Designing a minibinder against a PEP-CTERM sorting domain-containing protein

This site poses a problem of mixed chemistry. Its strands and loops put acidic side chains beside aliphatic and aromatic ones, so a binder must cover greasy surface without stranding the polar groups it takes away from water. The target is a PEP-CTERM sorting domain-containing protein from Betaproteobacteria, and the binder has 77 residues.

Target sequence: MRSLFRGAATTLAALLLPLSAANASIIDYTSTALGGNHWRFDYTVHNDTLGTPLDEFTVFFDENLFANLAGATGPSGWDVLLIQPDTGIPAAGYFDGLALTGGIAFGDTLGGFSVTFDYLGAGTPVAQLFSIVDPNSFLELDSGLTKSSSVPLPGTLPLMLAGMGAMAYWQRRRDGGAQ

Starting binder: DAVRDVNIAGVPVRIDLDTVEIEVDLDADDPRADRITALIFMPAIEAYRNRNDPDATFTERVEVDDDGNLVLYSRPN

Here is the predicted structure of the unmutated complex.
Amino acid sequence: MRSLFRGAATTLAALLLPLSAANASIIDYTSTALGGNHWRFDYTVHNDTLGTPLDEFTVFFDENLFANLAGATGPSGWDVLLIQPDTGIPAAGYFDGLALTGGIAFGDTLGGFSVTFDYLGAGTPVAQLFSIVDPNSFLELDSGLTKSSSVPLPGTLPLMLAGMGAMAYWQRRRDGGAQ
Amino acid sequence: DAVRDVNIAGVPVRIDLDTVEIEVDLDADDPRADRITALIFMPAIEAYRNRNDPDATFTERVEVDDDGNLVLYSRPN
Repeated sequence: MRSLFRGAATTLAALLLPLSAANASIIDYTSTALGGNHWRFDYTVHNDTLGTPLDEFTVFFDENLFANLAGATGPSGWDVLLIQPDTGIPAAGYFDGLALTGGIAFGDTLGGFSVTFDYLGAGTPVAQLFSIVDPNSFLELDSGLTKSSSVPLPGTLPLMLAGMGAMAYWQRRRDGGAQ
Repeated sequence: DAVRDVNIAGVPVRIDLDTVEIEVDLDADDPRADRITALIFMPAIEAYRNRNDPDATFTERVEVDDDGNLVLYSRPN
């Protein structure tokens, strides 16, 4: 009479909308060359998409591109853990950040995550896969690819400085001319 | 060889890549125990799927041996 049926046929349409909204990266990085093939990543984590605090994240280090992870640091109230990439398993390395007191609230941003490594690829180290994790269930809440904050193109610096000045001008007017 | 010895944050770990049996030289009472075990299972399961059956599913168990150390079992279904 009343169907015991599950709406299995109707659930496929809902998957398309979240994918369209997930273009921005939750994790931004900057890269710093330390000499030779030795580099540092600095991560900034932004919670634009979770309705709950972001309490744990994992960044994956492809074992064919990264080696010898070291020097992991995080901001106050966070614990960071490294797992080395291993080509013999094979398995990626991990940078895992866990909030000990309170995660990143919706709309907030947190920097101060850092790690060093040897880069085995050519050129500048590449963007990485990441996972946002519920630390109680270990379920993945979201995932994506990290985004570089690097300055583009030769000769672009003058244009960026002019653009940054215009943005600073607009900010001051919108903030009521805070001096 | 199917057995790998690795070190995770100072913790010795032995992974059998064919059986997905994992021995962790870490007291079960260590505050990092749950987090380390969760992070280790993922690469071990992925290795088994790559070597044997990409559709494999697993039954996971975490036990404590007589010395108080963690022993993890993951058995392909």

Every structure here is computed, and every effect on binding is judged from those models rather than measured.

At the start, the binder's first helix lays R35 against target D79 and D96, A38 against F138, L39 against I83, Y94 and D96, and A47 against I89. From its first strand, R4 pairs with target D86 and I8 touches I83, while loop residue L17 meets I89. We compare each variant with the reference, the best design so far.

1. We begin with L to V at position 17 and A to I at position 47. This variant should bind less tightly than the reference. Both original residues rest on target I89, and the substitutions shorten one while enlarging the other. The model finds no reliable pose, so we cannot trace new contacts or blame either change alone.

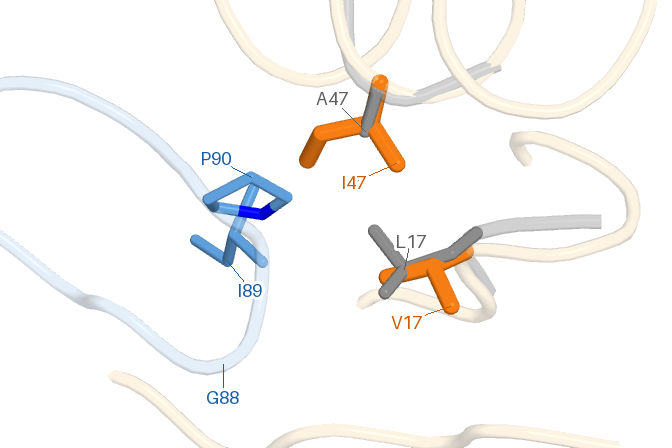
L to V at 17 and A to I at 47, overlaid on the earlier pose near target G88, I89 and P90, with old side chains gray, new ones orange and target residues blue. These views use one predicted model apiece and draw its polar contacts as dashes; some don't hold up in repeat predictions, and the text doesn't count them.

2. The sequence containing P to M at position 43 and A to L at position 47, both in the helix, is predicted to bind with about unchanged tightness. Proline only grazes target I89, A91 and Y94, whereas methionine settles against I83 and Y94. Leucine keeps I89 and adds A91. But the binder shifts and R4 loses its salt bridge to target D86, so gains and losses may cancel. We keep the starting design.

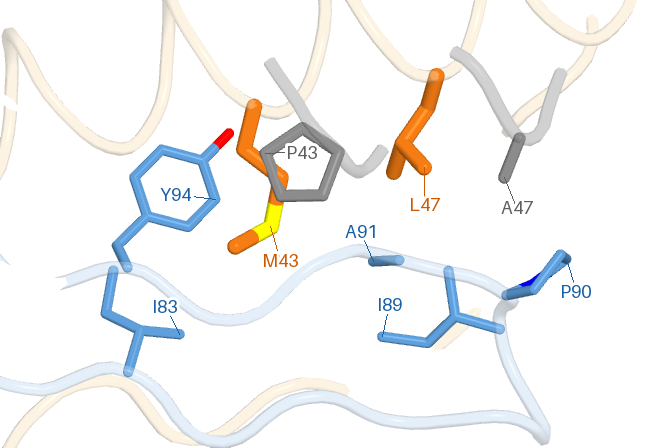
P to M at 43 and A to L at 47, with target I83, I89, A91 and Y94.

3. Once we substitute R to F at position 35, the binder is expected to hold the target far more loosely. Arginine forms salt bridges with target D79 and D96, hydrogen bonds to their backbone, and lies along L81 and L98. Phenylalanine could suit the leucines but offers the aspartates neither charge nor donors. That is a plausible cause, though this variant has no trustworthy pose to check.

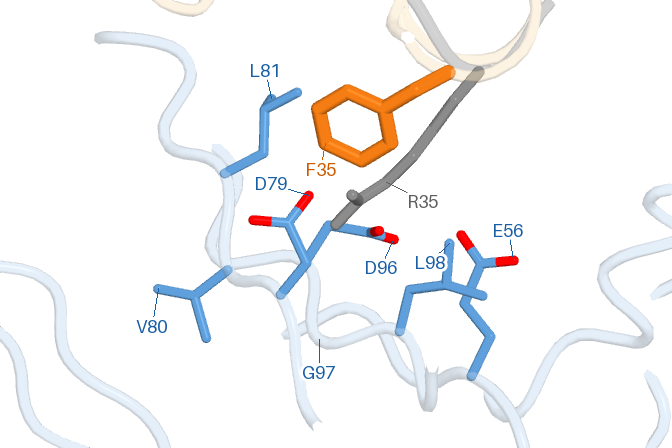
R to F at 35, overlaid on the earlier pose beside target D79, L81, D96 and L98.

4. With P to Q at position 43, computed binding comes out much stronger than for the reference. Where proline hardly reaches, glutamine hydrogen bonds to the backbone of target Q84 and A92 and packs against I89, A91 and Y94. Its own backbone also bonds to Y94, plausibly using the amide hydrogen that proline lacks. The pose adjusts, bringing binder I40 onto target I83 and binder M42 onto F60 and Y94. This becomes the reference.

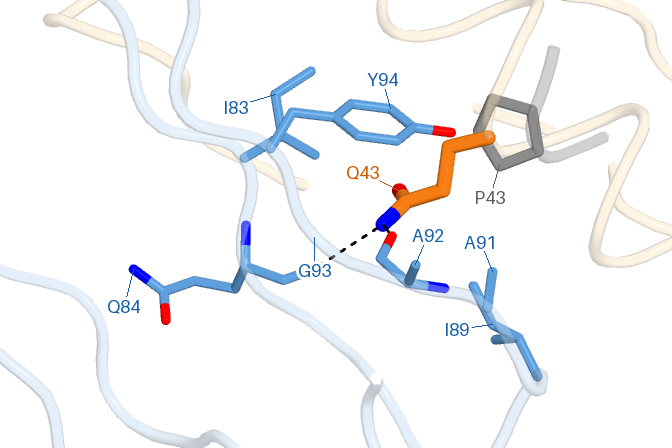
P to Q at 43, with target Q84, I89, A91, A92 and Y94.

5. Next come I to Q at position 8, in the strand, and R to K at position 51, in the helix. This variant should bind more tightly. Glutamine preserves isoleucine's contact with target I83, and also touches Q84 and hydrogen bonds to its backbone. Lysine gives up arginine's contact with I89. Elsewhere, binder R32 engages target D79 and V80, while binder N50 leaves P90. We cannot divide the credit, and both substitutions go into the new reference.

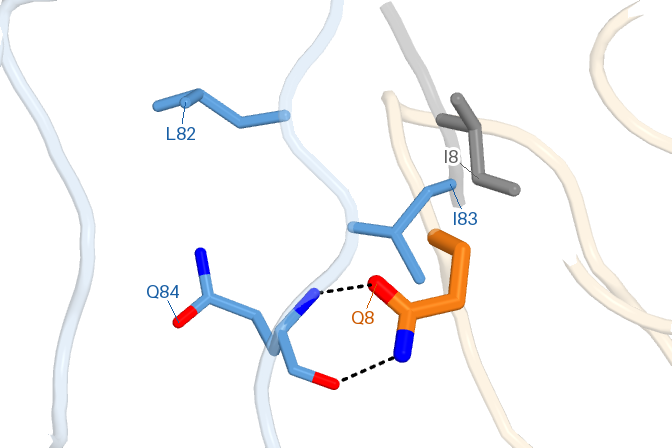
I to Q at 8, with target L82, I83 and Q84.

6. The sequence containing R to H at position 35 and A to V at position 47 is predicted to bind far more loosely. Histidine still hydrogen bonds to target D79 and D96, but it is shorter and mostly neutral, and arginine's salt bridges, which now include E56, disappear. Valine keeps target I89 and trades P90 for A91. The lost charge is a reasonable suspect, but either substitution may contribute.

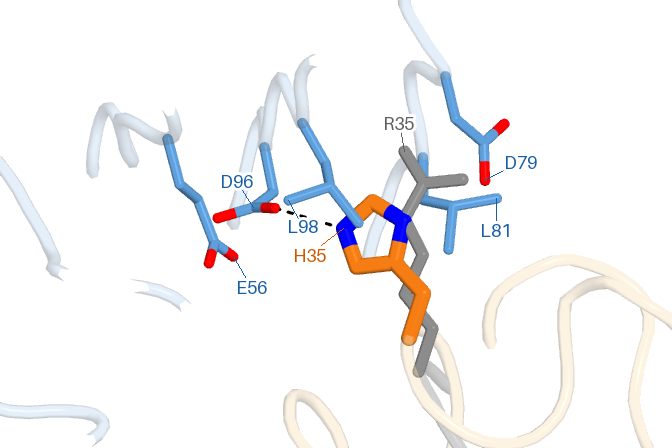
R to H at 35, with the old binder overlaid on the new pose near target E56, D79 and D96.

7. Once we make D to E at position 34 and A to D at position 38, both helical, the modelled binder holds the target about as before. Position 34 goes from brushing target F138 to no lasting contact. The new D38 stays on F138 and pairs with target R174, but in the shifted pose binder R32 lets go of D79 and V80. One charge pair seems to replace another, and the reference stands.

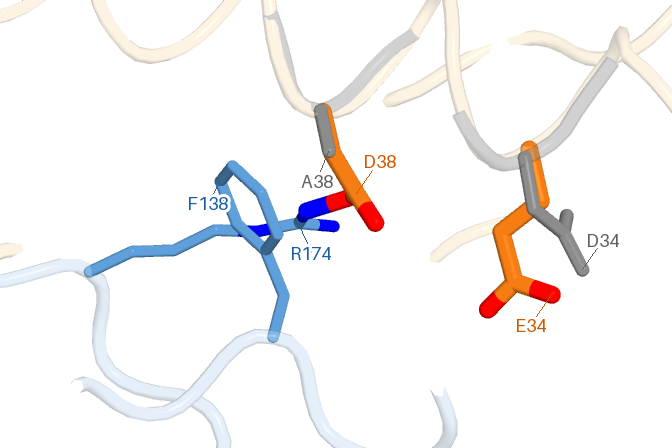
D to E at 34 and A to D at 38, with the old binder overlaid on the new pose near target F138 and R174.

8. With Q to F at position 8, predicted binding comes out much weaker. Phenylalanine still touches target I83 but loses Q84, including the backbone hydrogen bond, and binder I40 comes off I83. Since isoleucine also lacks that bond, we can infer that this position favors a polar tip over more hydrocarbon.

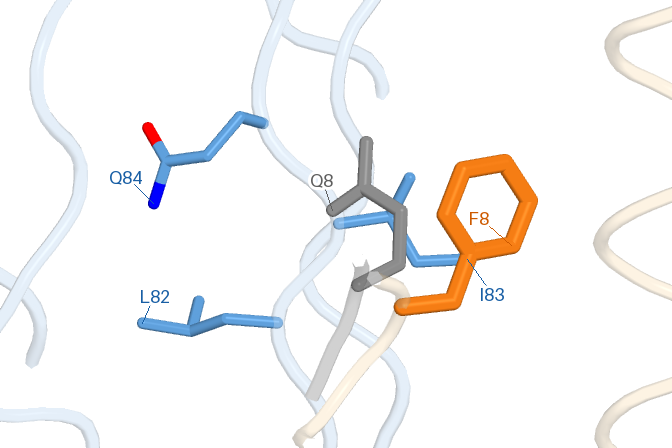
Q to F at 8, with target L82, I83 and Q84.

9. The variant with A to I at position 47, now on its own, should bind far less tightly. Alanine touches target I89 and P90, isoleucine only I89, and binder I40 again leaves I83. These modest changes hardly explain so large a drop. As leucine was tolerated in variant 2, albeit with a second substitution, branching close to the helix backbone may matter more than size.

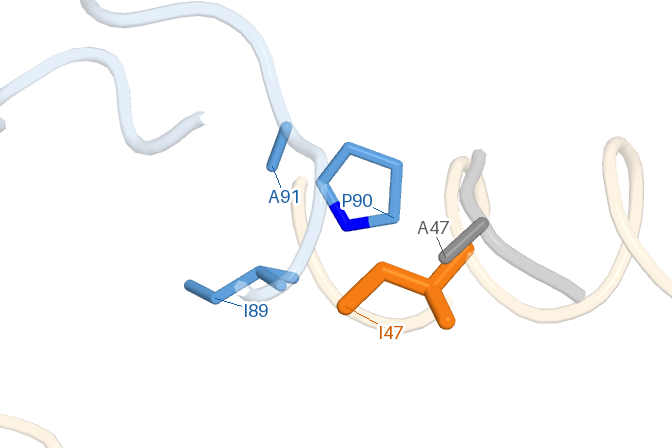
A to I at 47, with the old binder overlaid on the new pose near target I89, P90 and A91.

10. The sequence containing R to A at position 32, in the helix, is expected to bind much more loosely. Arginine pairs with target D79 and hydrogen bonds to the V80 backbone, while alanine makes no steady contact. The binder moves, and its I36 slips off target L81. R32 probably helps secure this end of the helix, although variant 7 suggests its contacts can be offset.

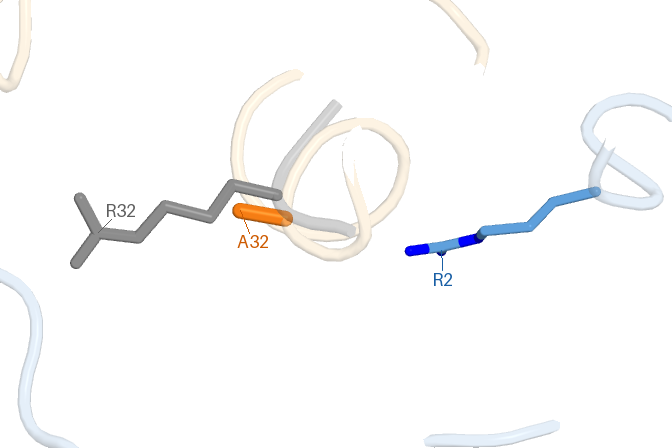
R to A at 32, with the old binder overlaid on the new pose and target R2 drawn.

11. Once we substitute Q to F at position 43, the model has the binder holding far more loosely. The ring packs against target I83, I89 and A91, and the main-chain bond to Y94 survives, but the hydrogen bonds to Q84 and A92 are gone. Binder R4 and A47 also leave target I89. Hydrophobic bulk apparently cannot replace the amide.

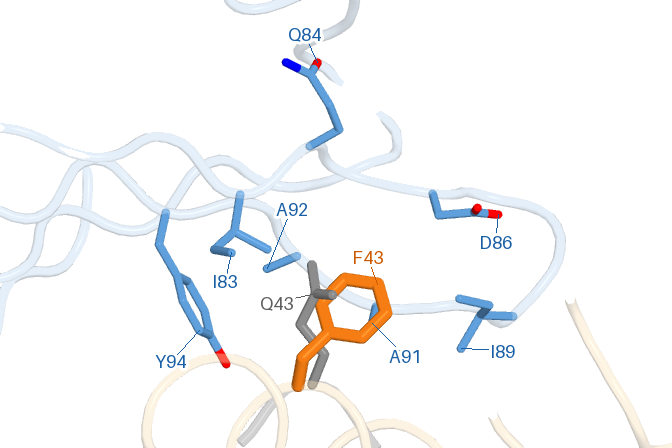
Q to F at 43, with the old binder overlaid on the new pose near target I83, Q84, I89, A92 and Y94.

12. With R to Q at position 35, computed binding comes out much weaker. Glutamine manages a hydrogen bond to target D96 and contact with L81, but no salt bridge, and binder R32 disengages from D79 and V80. Polarity alone seems insufficient in this acidic patch.

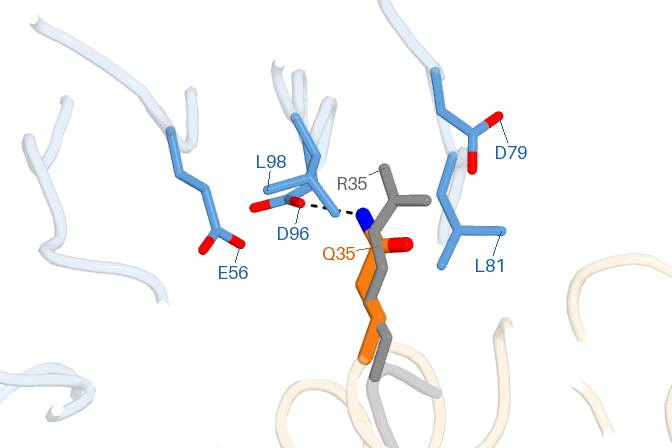
R to Q at 35, with the old binder overlaid on the new pose near target E56, D79, L81 and D96.

13. The variant with R to H at position 4 should bind about as well as the reference. Arginine pairs with target D86 and touches G88 and I89, whereas histidine stays on G88 and hydrogen bonds to its backbone. This salt bridge looks replaceable, perhaps because water competes for it on the loop. The reference keeps R4.

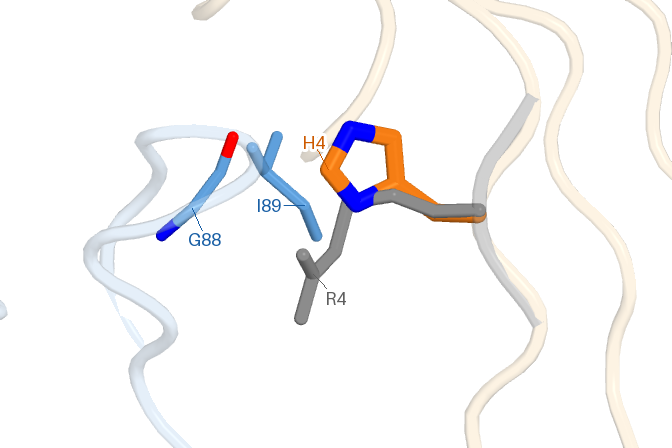
R to H at 4, with the old binder overlaid on the new pose near target G88 and I89.

14. The sequence containing Q to P at position 43, a return to the starting residue, is predicted to bind far more loosely. Proline touches target A91 and Y94 but makes none of glutamine's hydrogen bonds, and binder R32 loses its partners as the pose moves. This mirrors variant 4.

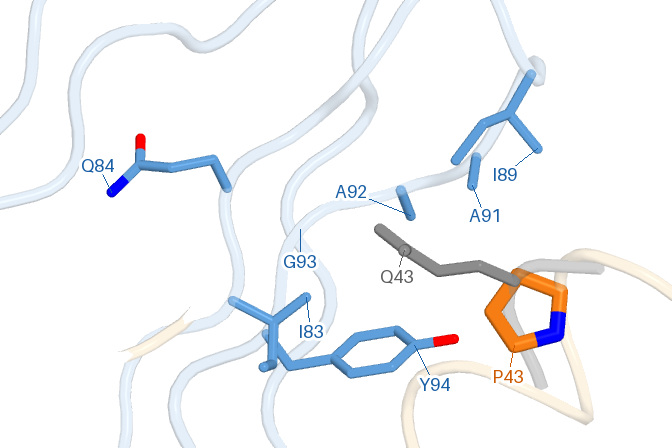
Q to P at 43, with target Q84, A91, A92 and Y94.

15. Once we make Q to L at position 43, the binder is expected to hold much more loosely. Leucine retains the packing on target I89, A91 and Y94 and the main-chain bond to Y94, yet cannot bond to Q84 or A92. Binder R32 and A47 lose contacts too. With similar size and packing, this comparison points to glutamine's side-chain amide, beyond simply being rid of proline.

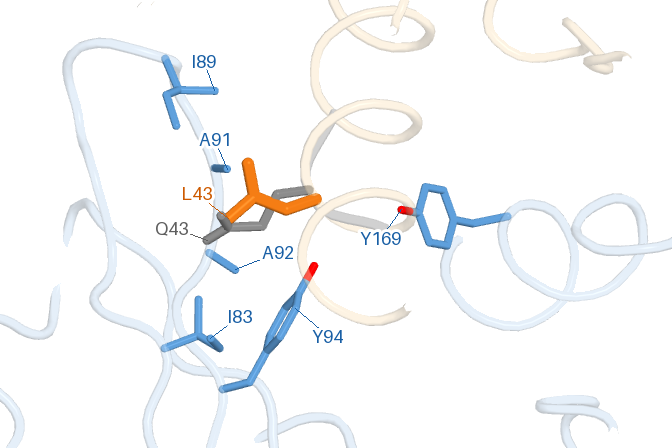
Q to L at 43, with the old binder overlaid on the new pose near target I89, A91, A92 and Y94.

16. With R to I at position 35, predicted binding comes out weaker. Isoleucine rests against target L81 and D96 without any of arginine's polar bonds, and binder R32 again releases D79 and V80. Lost charge fits every replacement tried here, but the contacts do not tell us why isoleucine costs less than glutamine.

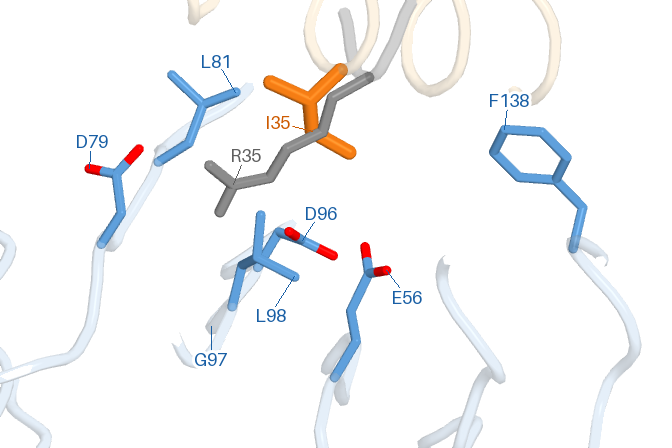
R to I at 35, with target E56, D79, L81, D96 and L98.

The best design overall is variant 5, carrying P to Q at position 43, I to Q at position 8 and R to K at position 51. Its interface is modelled with confidence, and it is predicted to bind far more tightly than the starting design.

Final binder: DAVRDVNQAGVPVRIDLDTVEIEVDLDADDPRADRITALIFMQAIEAYRNKNDPDATFTERVEVDDDGNLVLYSRPN

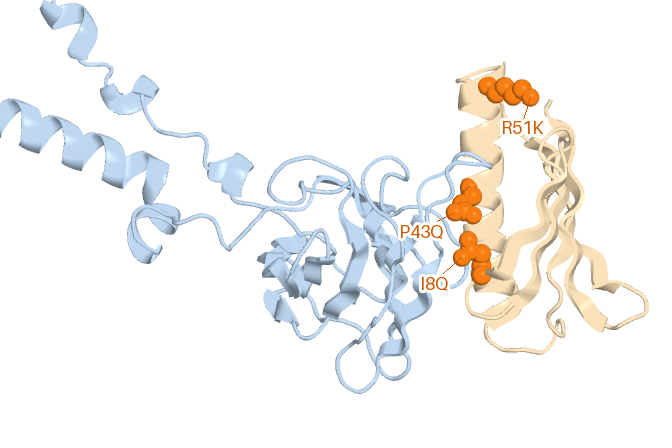
The whole final complex, with the target pale blue, the binder pale orange and the side chains that differ from the start as orange spheres.

So what does this target want? The predictions favor long, positive side chains at binder positions 35 and 32, with R35 facing target E56, D79 and D96 and R32 assisting at D79. They favor glutamine at 43, bonding to the backbone of target Q84 and A92, and at 8, also reaching Q84. Between these, binder I36, L39, I40 and M42 cover target L81, I83, Y94 and F60, though none of them was varied. Alanine suits position 47, while positions 4, 34 and 38 appear more forgiving. The models argue against removing the charge at 32 or 35, putting isoleucine at 47, and trading either glutamine for a hydrophobic residue, however greasy its surroundings look.